# A helical minibinder against a mycobacterial polyketide cyclase family protein

Target sequence: MAEIVWHFEHPRMAVWEATLNADRWPLRTDGFSPVEGAIFTSGPFPALGGEYLGRLDCNVSTLRPHELCVFDVSVPRHTGSPSQWEIHTEWSDHAGGTQAITKIRGARPDSDSDRLLMDMLGSVIRWMYGHIDEDLGEPTAAPSNKR

Starting binder sequence: SRDEKIRQIIAGIEEVLNEIQNDKVLKEQPESVKEAIFFNDWVYNRFKDFVFSSPDKELGKKFLSLYQEAKSFLLEQQ

The two are predicted to dock like this:
Amino acid sequence: MAEIVWHFEHPRMAVWEATLNADRWPLRTDGFSPVEGAIFTSGPFPALGGEYLGRLDCNVSTLRPHELCVFDVSVPRHTGSPSQWEIHTEWSDHAGGTQAITKIRGARPDSDSDRLLMDMLGSVIRWMYGHIDEDLGEPTAAPSNKR
Amino acid sequence: SRDEKIRQIIAGIEEVLNEIQNDKVLKEQPESVKEAIFFNDWVYNRFKDFVFSSPDKELGKKFLSLYQEAKSFLLEQQ
Repeated sequence: MAEIVWHFEHPRMAVWEATLNADRWPLRTDGFSPVEGAIFTSGPFPALGGEYLGRLDCNVSTLRPHELCVFDVSVPRHTGSPSQWEIHTEWSDHAGGTQAITKIRGARPDSDSDRLLMDMLGSVIRWMYGHIDEDLGEPTAAPSNKR
Repeated sequence: SRDEKIRQIIAGIEEVLNEIQNDKVLKEQPESVKEAIFFNDWVYNRFKDFVFSSPDKELGKKFLSLYQEAKSFLLEQQ
């Protein structure tokens, strides 16, 4: 439904470790650890459109070190059952660096509230990647060139 | 490239601004307005040095314009 692609000029292990560090995430996050089965919450976020409460109840459903991380995301509503979403991120070696691809699924086709939530999540992911990329800085050449 | 990453950050801002301007119930959701103001300020302050370092001055102009437009709109919703 939504896809974010980001290229980092850094090794896959470094990018993966930086991405799975909740201190770098734009949303307040409580309880995250990079362990399959971990349960965490994120938010509050701007719950546009009036349907959602502005909290994400998450778990790490699949984790393959340096390759894959899948979050199952339950999004509470003011009324009714929470909606169920998935944030799927893959990391791969690409052109001497790392490509990260995040896919956001769960939006109902004709729901304005779901489209707004998907767009907000996509923006958060882009901002997270920009923040991580800036924190990792320029690629290092050789150890003797470090500052 | 660096400018491509700046364009992705700006695209996220533009996407969110478009959605908040078309949200017909936003005035009835004061906590959502407060959170939107917070995120707009966070994004601007986090990335302003990165964006304004680009030699393409149109990127900085668009970034600033979107920030200011979003801020003004959100303050009107309070």

The target is a polyketide cyclase / dehydrase and lipid transport protein from Mycobacteroides salmoniphilum. The site combines a helical face running from L116 to D135, a strand around W6, and loops around P26 and P46. The 78-residue binder meets it mainly through helices 1 and 2. All structures and effects on binding described here are computed, not measured.

## The central hydrophobic patch

Q: How does F39L, in binder helix 2, compare with the start?

A: It is strongly favored by the calculation. Phenylalanine lies against the target's L27 and P46, whereas leucine meets its W127. A smaller, nonaromatic side chain probably fits this space better. F39L is carried forward.

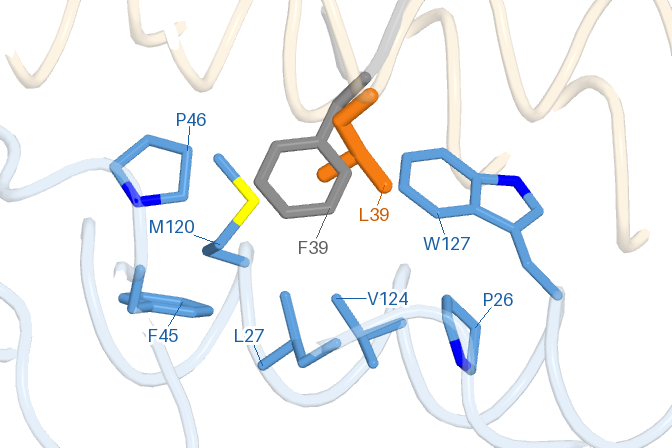
F39L near target L27, P46 and W127, with the old side chain gray, the new one orange and target residues blue. Here and below, any dashes link polar atoms that lie close in one sampled model; a bond that most other predictions lack is treated as absent in the text.

Q: What does V16F do in helix 1?

A: The calculation favors it, and it joins the running best. Both side chains touch target M120 and W127, but the ring may cover them more fully. Nearby, binder E19 reaches target M120 and binder D23 engages target A47 and L48, while binder S32 loses its hydrogen bond to the target backbone.

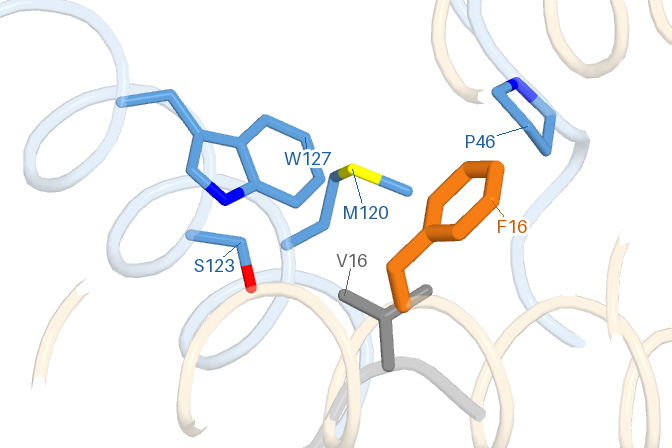
V16F beside target M120 and W127.

## Charged positions and their neighbours

Q: How does R46W fare in helix 2?

A: It is strongly disfavored. Arginine hydrogen-bonds to target H131, rests against E134 and forms a salt bridge with D135. The variant has no reliable predicted pose, so lost charge pairing is only a likely explanation.

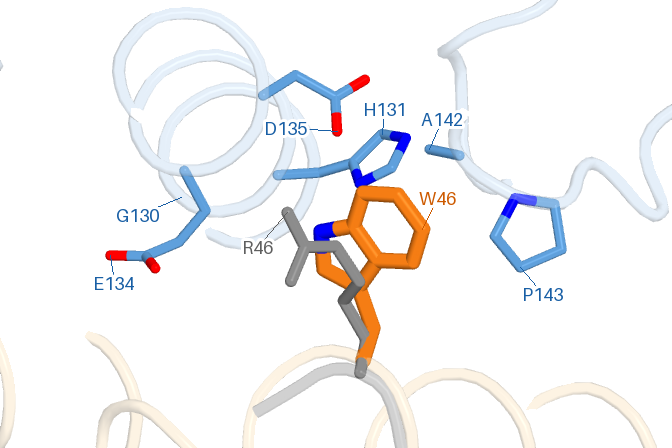
R46W laid onto the earlier design's pose, near target H131, E134 and D135.

Q: What about R46Y?

A: The calculation strongly disfavors this too, and again cannot place the binder with confidence. Tyrosine can donate a hydrogen bond, but presumably cannot replace a positive charge beside the target's acidic residues. R46 stays.

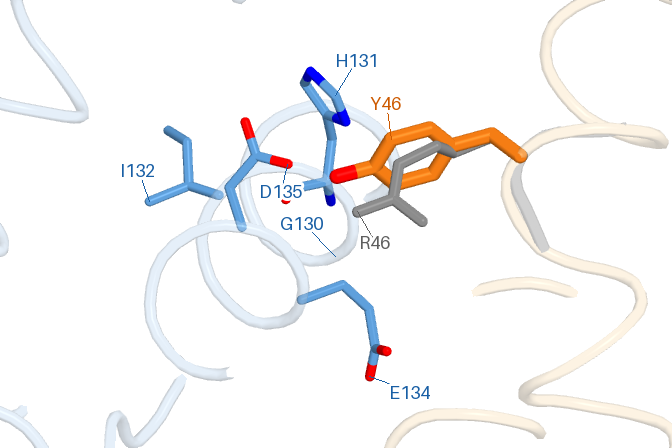
R46Y laid onto the earlier design's pose, near target H131, E134 and D135.

Q: What follows from F38E, also in helix 2?

A: This variant is favored and becomes the running best. Phenylalanine has no lasting contact with the target, and glutamate only grazes its R28. Trading an idle hydrophobic ring for a negative charge near arginine may help, though the contact evidence is thin.

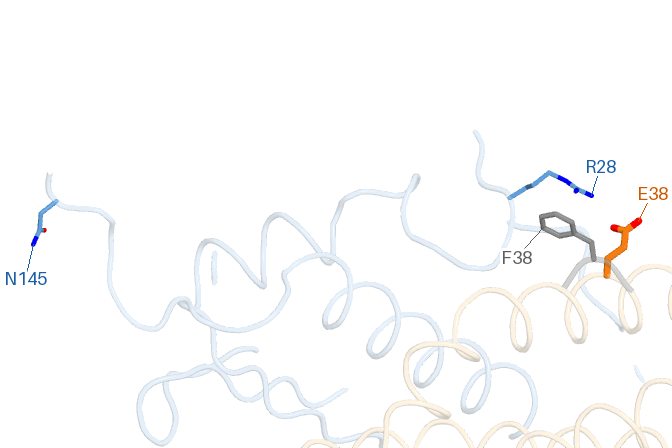
F38E with target R28 and N145.

Q: How does K5L fare near the start of helix 1?

A: It is strongly disfavored by the calculation. Lysine lies along target W6, hydrogen-bonds to the H7 backbone and pairs with D133. No dependable pose emerges for leucine, whose side chain can supply neither polar interaction.

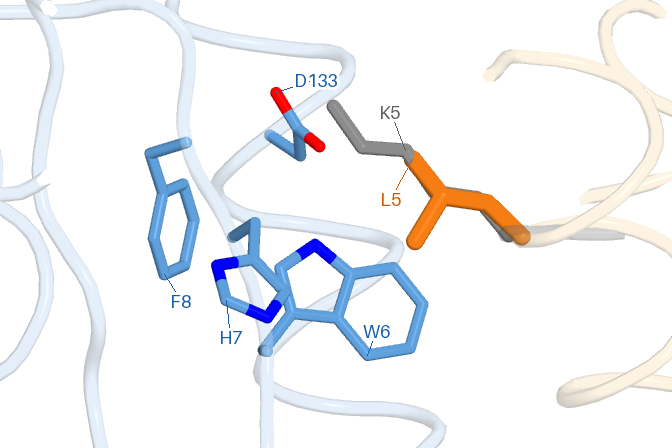
K5L laid onto the earlier design's pose, near target W6, H7 and D133.

Q: What is the effect of W42F in helix 2?

A: The calculation strongly disfavors it. Tryptophan spans target P26 and H131, while phenylalanine reaches only P26. Binder E35 also loses its salt bridge to target R28. The larger ring system seems necessary to connect the target's loop and helix.

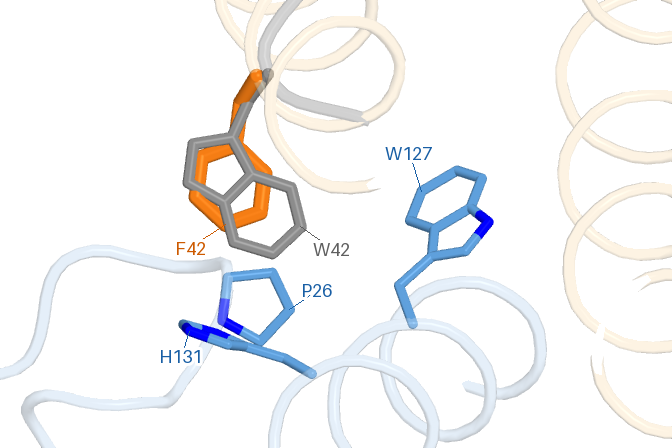
W42F among target P26, W127 and H131.

## Toward the helix ends

Q: How does E19I, late in helix 1, compare?

A: It is favored, and the running best takes it on. Glutamate touches target L116, D119 and M120, bringing its negative charge close to that of D119. Isoleucine keeps those neighbours and adds target A47. Relief of repulsion and extra nonpolar contact plausibly outweigh a lost hydrogen bond to the M120 backbone.

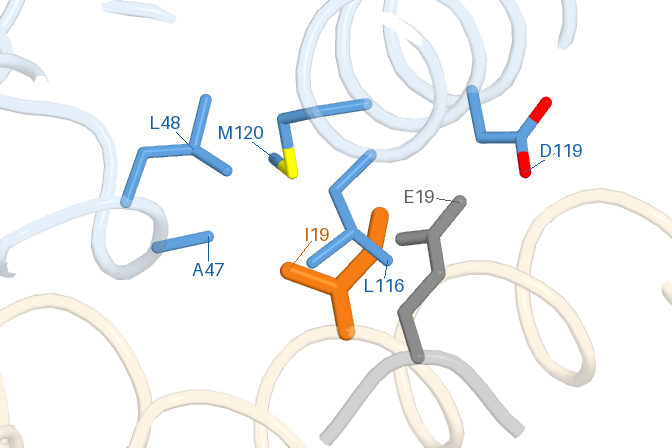
E19I among target A47, L116, D119 and M120.

Q: What does F50H do late in helix 2?

A: The calculation is essentially indifferent, so F50 remains. Either ring rests on target E134, and histidine adds a hydrogen bond to it. That bond may merely repay the cost of taking polar groups out of water.

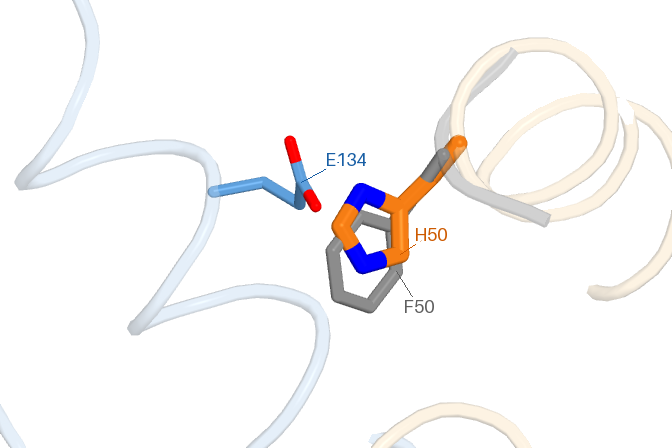
F50H beside target E134.

Q: What happens with Q8Y in helix 1?

A: It is disfavored. Tyrosine preserves the contacts with target W6 and R126 but loses glutamine's hydrogen bond to the V5 backbone. An amide, able to donate and accept, appears better matched to this strand.

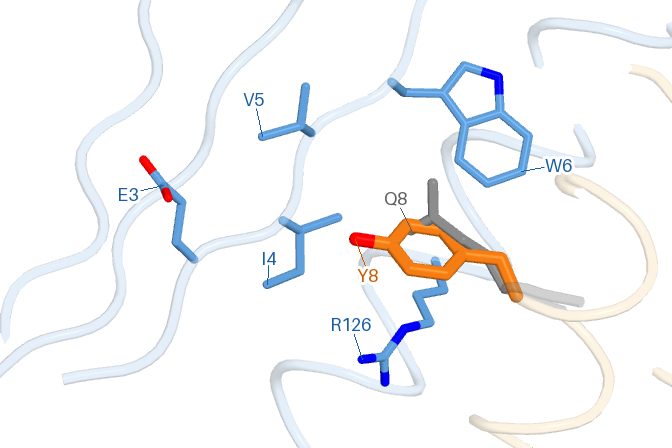
Q8Y near target V5, W6 and R126.

Q: How does K5A fare?

A: The calculation strongly disfavors it. Alanine still touches target W6, but the links to H7 and D133 disappear. New contacts from binder I9 to target G130 and binder D23 to target L48 do not compensate. Together with K5L, this suggests that lysine's charged tip matters.

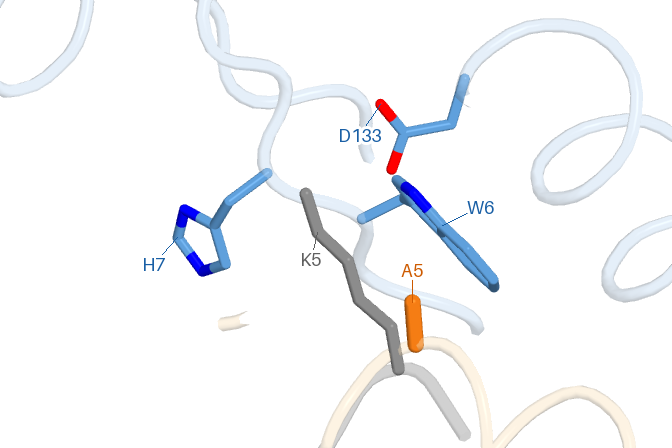
K5A near target W6, H7 and D133.

## Side chains facing the target's W127

Q: What is the result of F16I in helix 1?

A: Isoleucine is disfavored. It keeps target M120 and W127 and adds S123. Binder I9 gains target W127, and binder I19 exchanges target D119 for L48. These contacts do not explain the outcome, though a flat ring may fit better than branched valine or isoleucine.

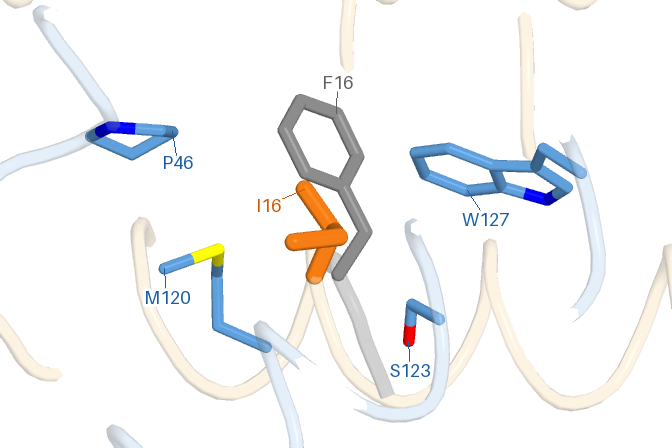
F16I beside target M120, S123 and W127.

Q: And L39M, in helix 2?

A: It is neither favored nor disfavored, and L39 stays. Methionine meets target W127 as leucine does, consistent with a space that suits a medium-sized, nonaromatic hydrophobic residue.

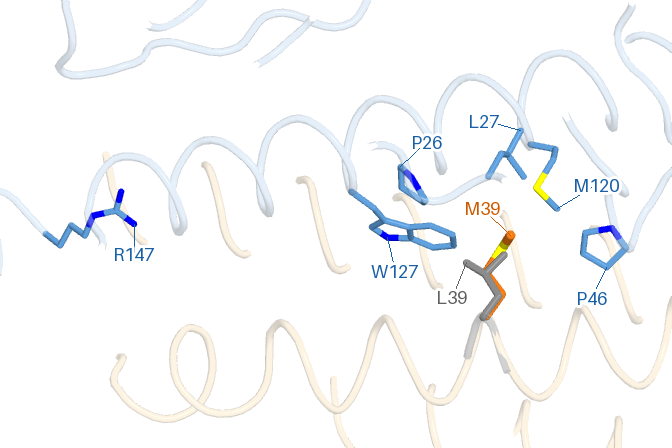
L39M near target L27, P46 and W127.

Q: How does I13H compare in helix 1?

A: The two come out about level, so I13 is retained. Both side chains lie against target W127, suggesting that this position tolerates some polarity when that contact survives.

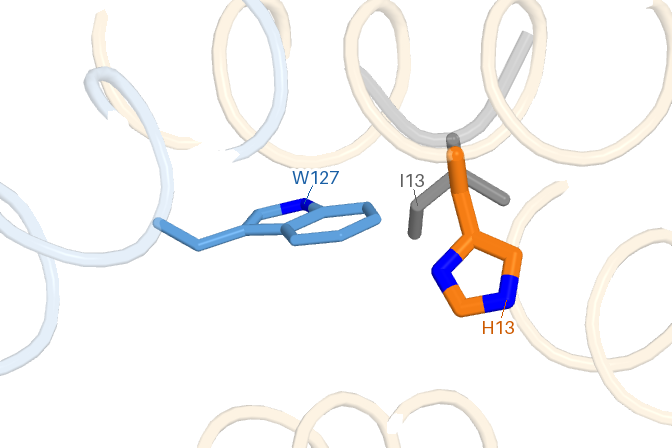
I13H beside target W127.

## The target's strand and R28 loop

Q: What does Q8W do in helix 1?

A: It is strongly disfavored by the calculation. Tryptophan touches target W6 but loses both the V5 backbone hydrogen bond and the R126 contact that tyrosine keeps, which may explain its larger penalty. A new hydrogen bond from binder Q29 to target H78 does not offset this.

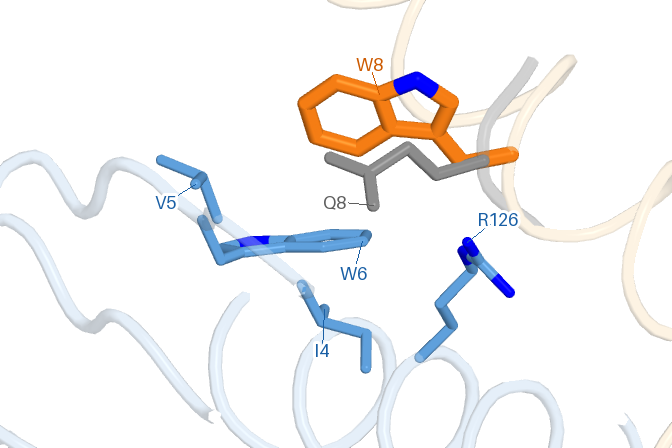
Q8W near target V5, W6 and R126.

Q: What follows from E38K in helix 2?

A: The calculation disfavors it. In the running best, binder E38 now forms a salt bridge with target R28. Lysine puts a positive charge there instead, and binder E35 loses its own bridge to that arginine. Charge complementarity would account for glutamate outranking both lysine and phenylalanine.

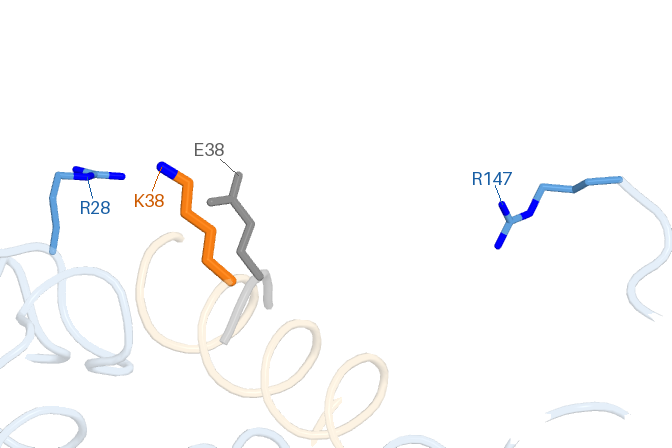
E38K with target R28 and R147.

## The target's helical face

Q: How does F16R fare in helix 1?

A: Arginine is disfavored. It retains target W127 but loses M120. A charged group probably suits this nonpolar surface less well than a phenyl ring does.

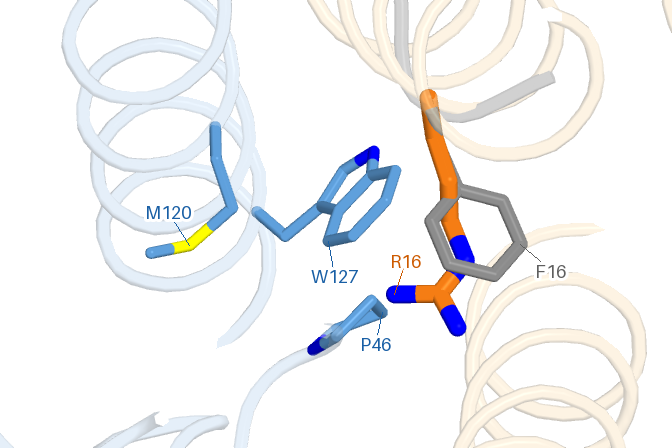
F16R near target P46, M120 and W127.

Q: What is the effect of W42S in helix 2?

A: The calculation strongly disfavors it, so W42 stays. Serine gives up target P26 and H131 and finds no lasting partner. As with phenylalanine, insufficient reach is the likely reason.

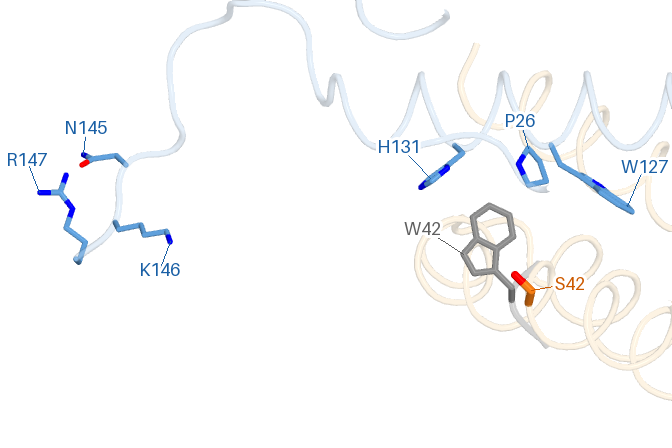
W42S near target P26, W127 and H131.

## What this target wants from a binder

The best design of the series carries V16F/E19I/F38E/F39L. The calculation strongly favors it over the start, and its interface is predicted with confidence.

Final binder sequence: SRDEKIRQIIAGIEEFLNIIQNDKVLKEQPESVKEAIELNDWVYNRFKDFVFSSPDKELGKKFLSLYQEAKSFLLEQQ

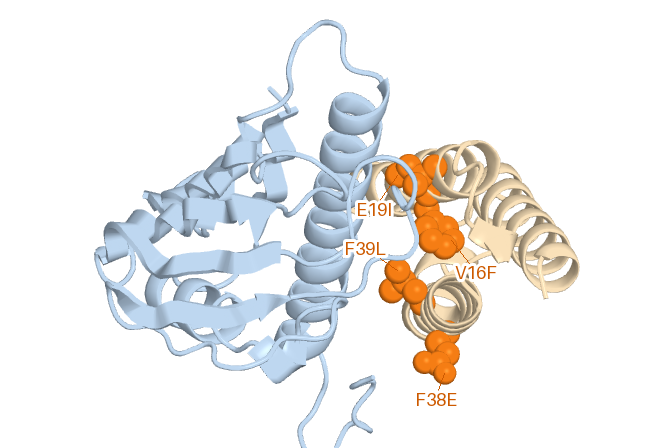
The whole final complex, with the target pale blue, the binder pale orange and side chains that differ from the start as orange spheres.

The predictions favor a hydrophobic centre over the target's M120 and W127. On the binder, that means phenylalanine at 16, leucine or methionine at 39, and isoleucine rather than an acid at 19, beside target D119. Binder position 42 calls for tryptophan, large enough to span target P26 and H131.

Around that centre, they favor matched polar partners: binder K5 with target D133 and the H7 backbone, binder Q8 with the target's V5 backbone, binder R46 with target H131 and D135, and binder E38 with target R28. Binder positions 13 and 50 each accept histidine with little predicted change.

The substitutions to avoid, by these predictions, are those that remove the positive charge at 5 or 46, shrink 42, put bulky aromatics at 8 or 39, or introduce a positive charge at 16 or 38.